Designing a minibinder against an Alteromonadales DUF600 family protein

Let's begin with the surface our binder covers. The target, a DUF600 family protein from Alteromonadales, offers a strand with backbone groups available for pairing and acidic side chains along its length. Nearby, helices present a mixture of aromatic, aliphatic and acidic residues.

Here is the target: MNNVDNIYENIAEYLVQQITADWKECKVEVEFFGDAAEFDATYTNFEDKSFDLESGYYLFKEFQSLSTIMSDNPEIKWNKATFTLEPSGDFNIDFEWDQELADEIESYDH

And here is our starting minibinder, 68 residues long: QNPFAPMLLNLPDDHTVPIAKPSVKMLKKLIRRFERRKKKSSDKEGFQKLIELLKKRLEEVKAALAAQ

Modelled complex:
């Protein structure tokens, strides 16, 4: 299994390698569907302007690995996450279970 | 080519949707999700193009499975 800290380092590196200007914060918002996901990745500069960052299959693989590791504890489940990172290397990740999203995904099986 | 290959969709609102395993179930789920979002969106043409792309891939996946 991948080390969780290594996953966060990989996500951070993927985001930072795209930023060629001074930046204050970058953020990834994720809706996870299992074999697919929806990403919104941005950074803000010190004038509080937002710029899009590329997300893709590589970023998906990192969140998929994270989901697999966390599924070992059935009391921890999520289908939304928010990863934020500062230039210092300080980061935060928040997980959420959105029941409306879960119900939508399950409705297509019936 | 390979209808089971991963896909990366760019949404009208600059979000991205990577699809690691384009299965019949996942493609149907995304088509329905994007049809709902199209109804609420000011860029209906953008969502319609994505829906059509997914429907084409869905038929390709179905055909590939039937040939196995």
């Amino acid at each position: 299994m991948n080390n969780v800290d290594n996953i966060y380092e990989n996500i951070a590196e993927y985001l930072v390698q795209q930023i060629t200007a001074d930046w204050k914060e970058c953020k990834v918002e994720v809706e996870f569907f299992g074999d697919a996901a929806e990403f919104d990745a941005t950074y803000t500069n010190f004038e509080d302007k937002s710029f899009d960052l590329e997300s893709g299959y590589y970023l998906f693989k990192e969140f998929q690995s994270l989901s697999t590791i966390m599924s070992d504890n059935p009391e921890i489940k999520w289908n939304k996450a928010t990863f934020t990172l500062e230039p210092s290397g300080d980061f935060n990740i928040d997980f959420e279970w959105d029941q409306e999203l879960a119900d939508e995904i399950e409705s297509y099986d019936h | 080519q390979n209808p089971f290959a991963p896909m990366l969709l760019n949404l009208p609102d600059d979000h991205t949707v990577p699809i690691a395993k384009p299965s019949v179930k996942m493609l149907k789920k995304l088509i329905r999700r994007f049809e709902r979002r199209k109804k609420k969106s000011s860029d209906k043409e953008g969502f319609q193009k994505l829906i059509e792309l997914l429907k084409k891939r869905l038929e390709e996946v179905k055909a590939a499975l039937a040939a196995q």

The binder lays its second strand alongside the target's strand, making backbone hydrogen bonds with target A37 and F39. Its helix reaches toward target F33, E104, I105 and Y108. Every structure and every effect on binding here is a computational prediction, with nothing measured. In each round we make one swap in the binder and compare the variant with the best design so far, which I'll call the reference.

1. We begin with P6E. Against the reference, this variant loses heavily on predicted affinity. Binder P6 sits in a loop and rests against target Y57, whereas the glutamate variant cannot be placed on the target with confidence. Proline rings often stack well on aromatic rings, so we may be losing that contact, the stiffness of the loop, or both.

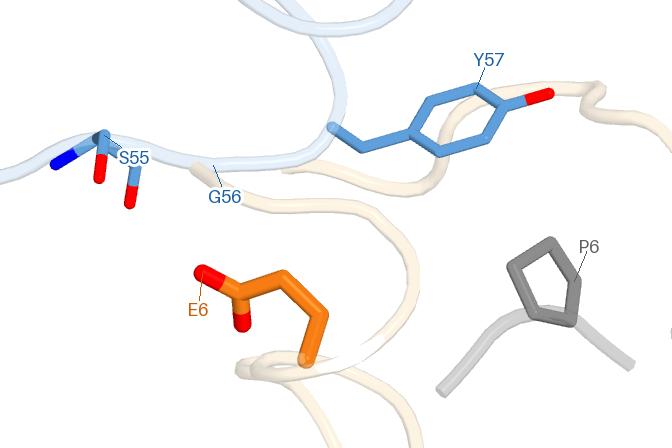
The P6E variant laid onto the reference pose near target S55, G56 and Y57, with the old side chain gray, the new one orange and target residues blue. These views use one predicted model apiece and draw its polar contacts as dashes; the description keeps to bonds found in a majority of the models.

2. Applied to the reference, K25M is predicted to disfavor binding. Binder K25, in the helix, only grazes target D109, and the methionine variant has no reliable pose. So slight a contact explains little, though a positive charge may be useful near this acidic part of the target.

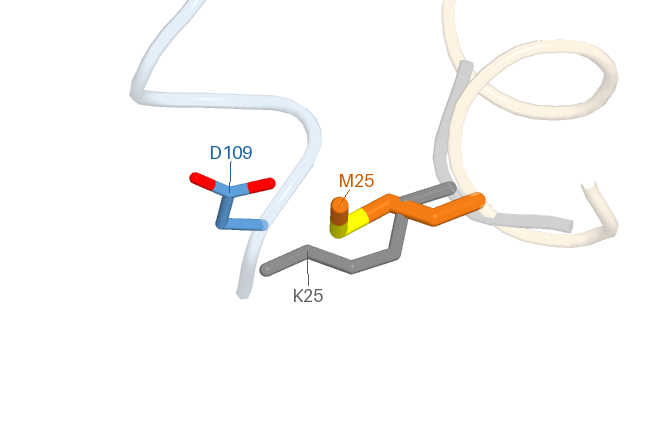
The K25M swap beside target D109.

3. With H15G, the binder is expected to bind the target far less avidly. Binder H15, in the second strand, lies against target E38 and D40 and hydrogen-bonds to both. Glycine removes that side chain and loosens the backbone. Either change could be why, in this design, the pose becomes uncertain.

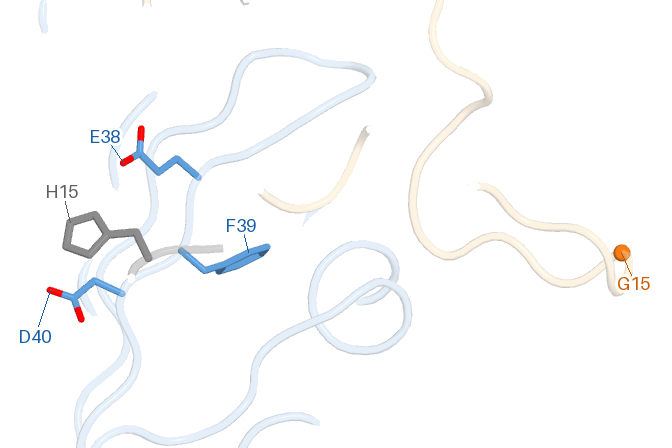
The H15G variant laid onto the reference pose, with target E38, F39 and D40.

4. With P6A in place, the modelled binder appears to underperform the reference by a wide margin. Again we give up the proline that meets target Y57, and again we have no trustworthy pose. Alanine is uncharged, so glutamate's charge cannot account for both results at this position. Losing proline itself is the simpler reading.

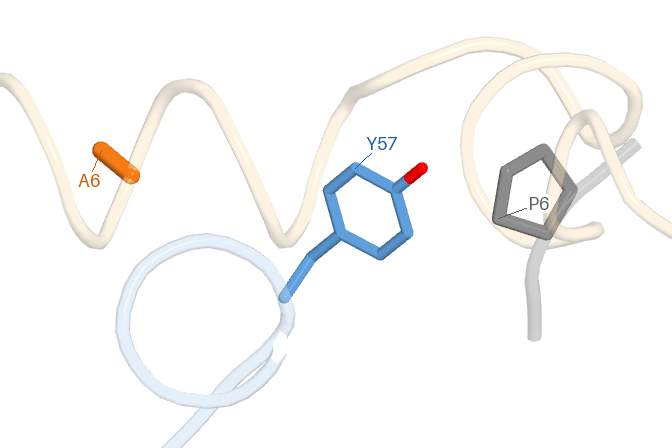
The P6A variant laid onto the reference pose beside target Y57.

5. The M26H variant is predicted to bind the target much worse. Binder M26 reaches from the helix to target A36, and with histidine there, no dependable arrangement emerges. My inference is that a flexible, nonpolar chain fits against that small methyl group more comfortably than a rigid, polar ring.

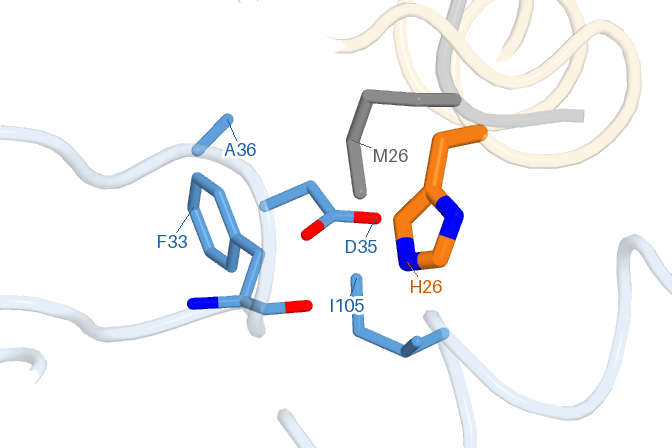
The M26H variant laid onto the reference pose among target F33, D35, A36 and I105.

6. Against the reference, the D14N variant loses by a long way on computed affinity. Binder D14, in the second strand, touches target D52, putting like charges close together. You might expect a neutral amide to relieve that repulsion, yet the variant has no convincing pose. The contacts don't explain this result.

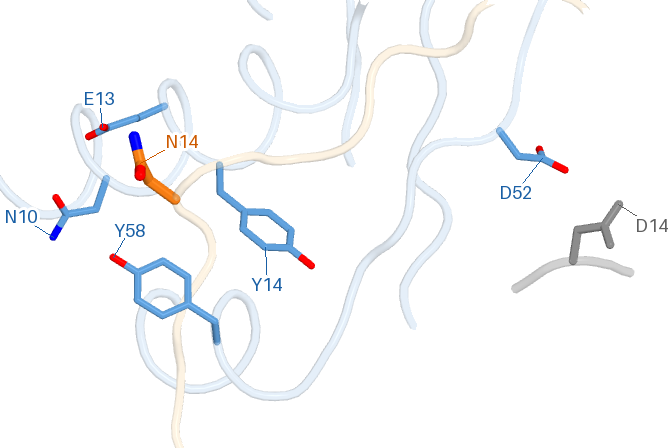
The D14N variant laid onto the reference pose, with target residues including Y14, D52 and Y58.

7. Applied to the reference, A20Y strongly disfavors binding in the prediction. Binder A20, in the loop after the second strand, makes a backbone hydrogen bond with target D35 and tucks against target Y57 and F60. Tyrosine may simply be too large for that space, although we have no reliable pose to check.

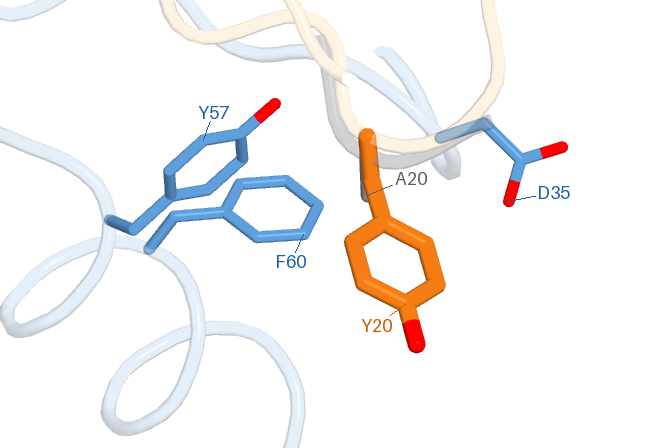
The A20Y swap with target D35, Y57 and F60.

8. With I19Q, the binder is expected to hold the target much less avidly. Binder I19 touches target A36 from the second strand, and the glutamine variant's placement is uncertain. Isoleucine is nonpolar and favors strands, so the swap plausibly costs both packing and backbone shape. Our reference is still the starting design.

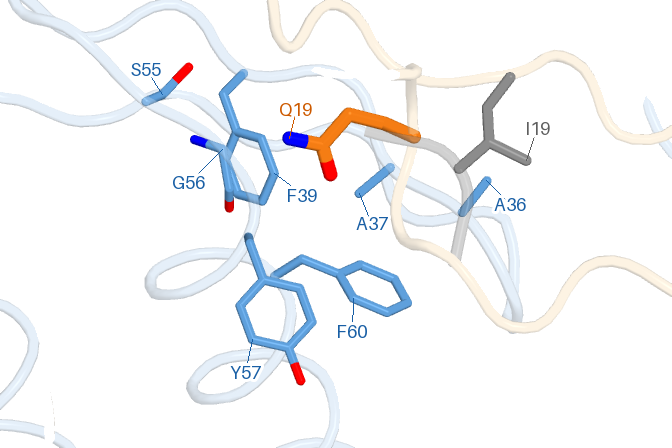
The I19Q swap with target residues including A36, A37, F39 and F60.

9. With P18Y in place, the binder is predicted to outbind the reference by a large margin. Binder P18, in the second strand, makes a backbone hydrogen bond with target A37 and sits against target F39 and F60. Tyrosine keeps the A37 bond and the F60 contact, and trades F39 for target G56 and Y57. Nearby, binder K21 gains a backbone hydrogen bond with target D35, which binder M26 now touches too. The larger ring probably covers this aromatic patch better, and replacing proline may also help the strands pair. We carry P18Y forward in the new reference.

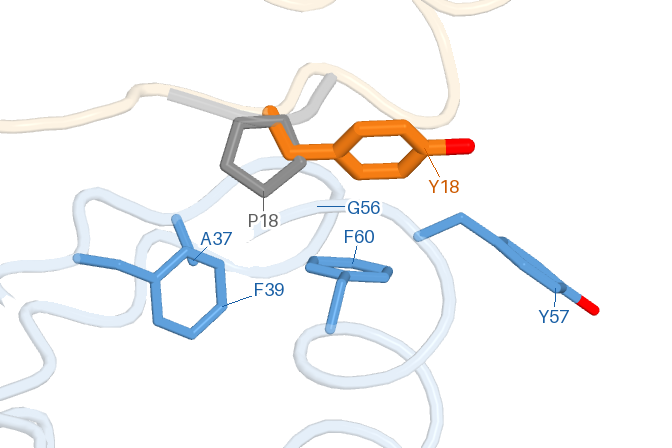
The P18Y swap with target A37, F39, G56, Y57 and F60.

10. The I19P variant is computed to bind the target far worse. Where binder I19 touches target A36, proline instead makes a backbone hydrogen bond with target A37 and meets target F39 and F60. Notice that these are the contacts of binder P18 in the starting design, which suggests the strand has slipped by one residue. Meanwhile, binder H15 loses its hydrogen bond to target E38, binder T16 leaves target S55, and binder Y18 leaves target G56. New contacts from binder R32 and R33 to target Y108 apparently don't compensate.

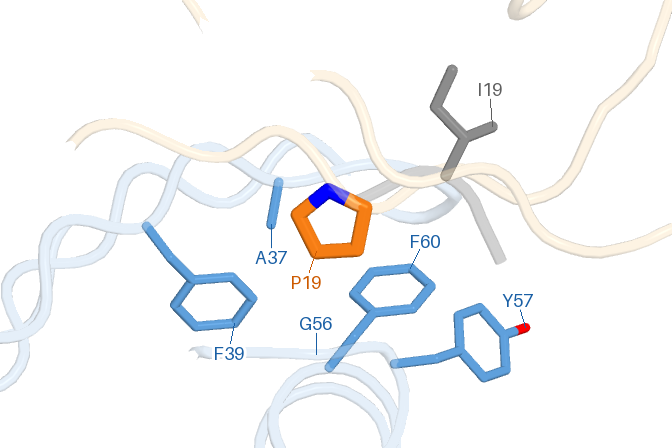
The I19P swap, with the old binder laid onto the new pose near target A37, F39, G56, Y57 and F60.

11. Against the reference, the R32V variant roughly ties on predicted affinity. Binder R32, in the helix, leans on target Y108, and valine does the same. That contact seems to need neither arginine's length nor its charge. A tie leaves the reference unchanged, so we keep arginine.

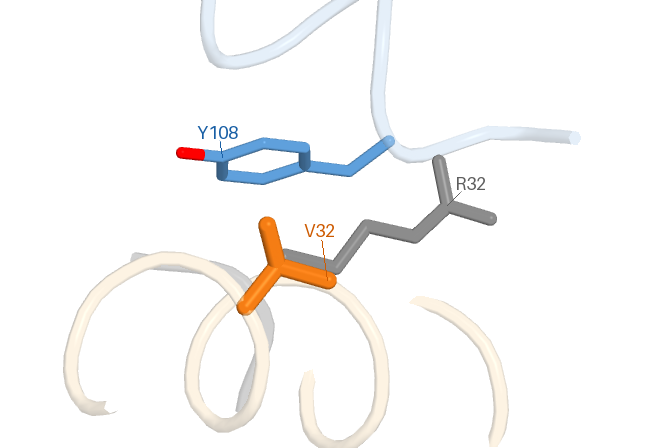
The R32V swap beside target Y108.

12. Applied to the reference, R37G is predicted to be about binding-neutral. Binder R37 forms a salt bridge from the helix to target E38, while glycine makes no lasting contact. The bridge from binder R36 to target E104 disappears as well. Such bridges may contribute little here, perhaps because water competes well for the charges.

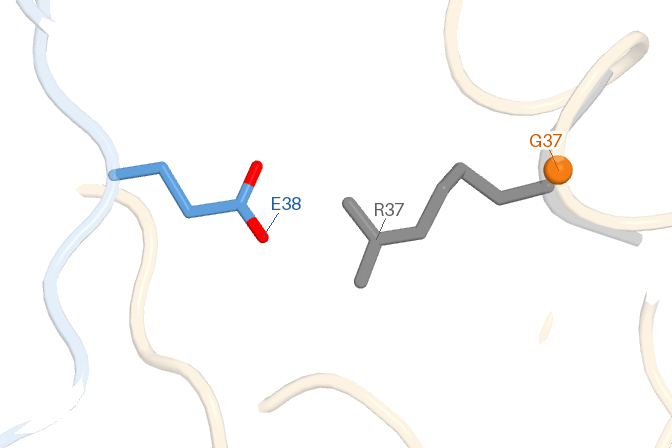
The R37G swap beside target E38.

13. With H15G, now alongside Y18, the modelled binder may well bind the target just as before. The histidine's hydrogen bonds to target E38 and D40 go, and glycine only brushes target F39 and D40. Other contacts shift too: binder L8 meets target G56 and binder F34 meets target E38, while binder D14 and T16 lose their packing against target D52 and S55. Binder D13 also no longer sits near the like charge of target E38. Remember that this same swap brings a large predicted loss in round 3. The two backgrounds differ only by P18Y, so the tyrosine seems to anchor the strand well enough to make the histidine dispensable. The reference keeps H15.

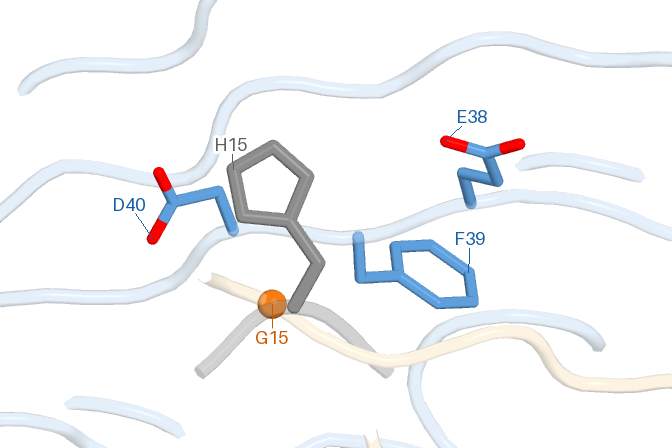
The H15G swap with target E38, F39 and D40.

14. With R36M in place, the binder appears to match the reference in computed affinity. Binder R36, in the helix, has a salt bridge with target E104, and methionine finds no consistent partner on the target. This agrees with round 12, where the same bridge goes without an evident cost.

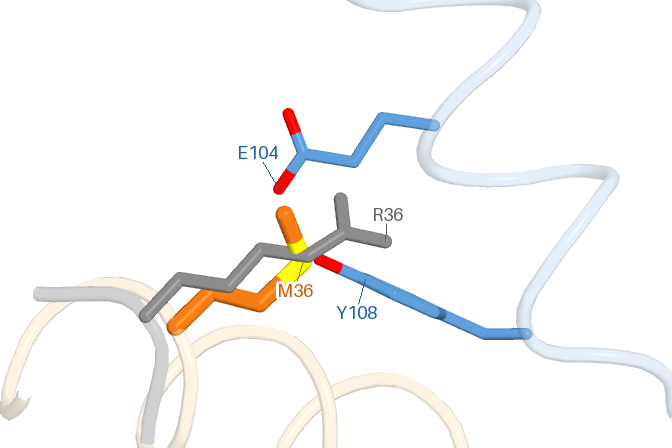
The R36M swap with target E104 and Y108.

15. The H15R variant is predicted to bind the target about as well as the reference. Arginine still lies against target E38 and D40, with salt bridges replacing the histidine's hydrogen bonds, and binder D13 is no longer close to target E38. The charges look well matched, but with Y18 present, histidine, glycine and arginine all fare alike. This side chain apparently matters little now, and H15 stays.

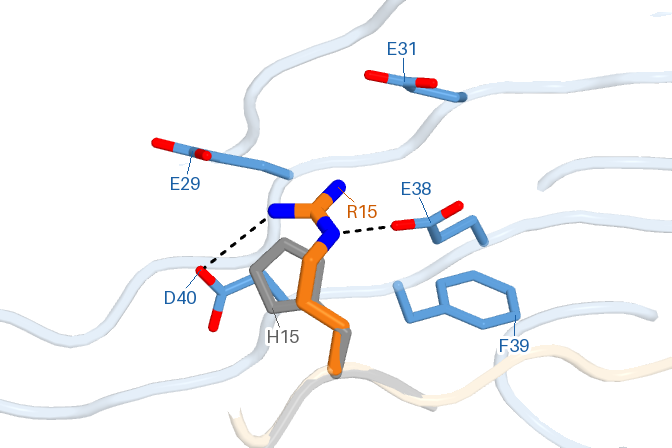
The H15R swap with target E29, E31, E38, F39 and D40.

16. Against the reference, the K29F variant wins on predicted affinity. Binder K29, in the helix, lies along target I105 and Y108 and forms a salt bridge with target D109. Phenylalanine gives up the bridge, keeps both packing partners and adds target F33, L101 and E104. This largely nonpolar patch probably suits a ring better than a charged chain. Binder K25 may help too, since it gains contact with target I105 and a salt bridge with target E106. Elsewhere, binder R33 loses its bridge to target E104, binder M26 leaves target D35, and binder D13 moves clear of target E38. We carry K29F forward along with P18Y.

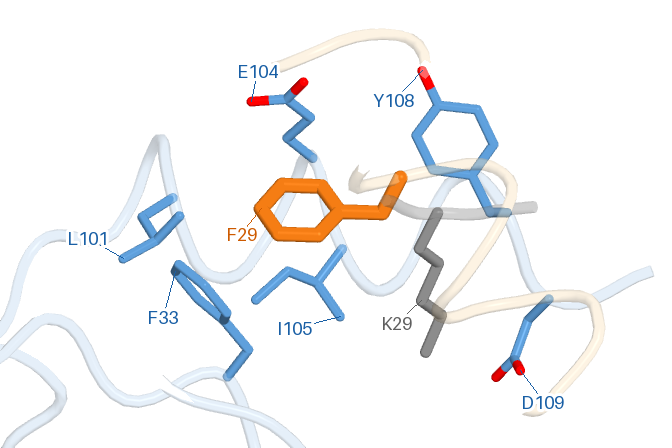
The K29F swap with target F33, L101, E104, I105, Y108 and D109.

17. Applied to the reference, D14G is computed to be roughly binding-neutral. Binder D14 presses against the like-charged target D52, whereas glycine hardly reaches it. Lost packing and relieved repulsion might cancel, but that wouldn't explain D14N in round 6. Both the replacement and the background differ between those rounds, so we can't separate their effects. The reference keeps D14.

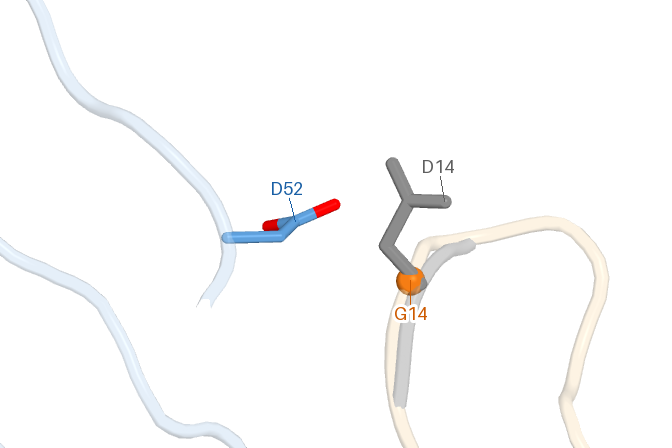
The D14G swap beside target D52.

That leaves the design carrying P18Y and K29F as the best of the series. It is predicted to bind far better than the starting design, and its interface is modelled with confidence.

Here is its sequence: QNPFAPMLLNLPDDHTVYIAKPSVKMLKFLIRRFERRKKKSSDKEGFQKLIELLKKRLEEVKAALAAQ

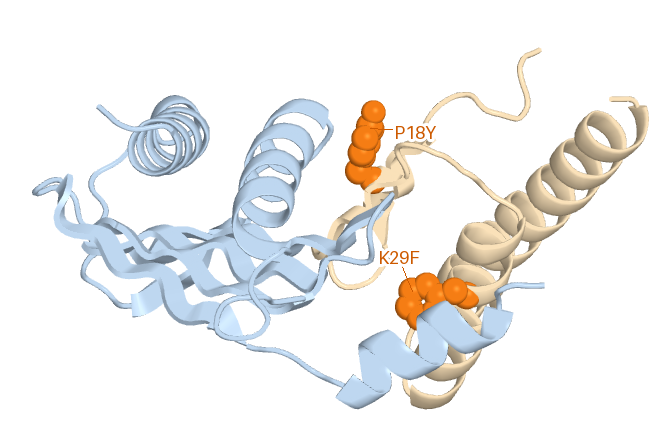
The whole final complex, with the target pale blue, the binder pale orange and the side chains introduced by P18Y and K29F as orange spheres.

So what does this target want from a binder? The predictions favor a paired strand supported by aromatic contacts in two places. Binder T16, Y18, A20 and K21 supply backbone hydrogen bonds to target F39, A37 and D35. Tyrosine at binder position 18 covers target G56, Y57 and F60, while phenylalanine at binder position 29 sits among target F33, L101, I105 and Y108.

Around those anchors, the predictions favor a nonpolar, strand-forming residue at binder position 19. They also favor keeping the binder's rigid P6, small A20, positive K25 and flexible, nonpolar M26, though those swaps are tested only in the starting design. Once Y18 is present, binder positions 14, 15, 32, 36 and 37 each tolerate the swaps tried, so extra salt bridges alone are a poor guide. What the predictions tell us to avoid is proline or glutamine at binder position 19, a bulky ring at 20, a polar ring at 26, and giving up D14 or H15 before the strand is well anchored.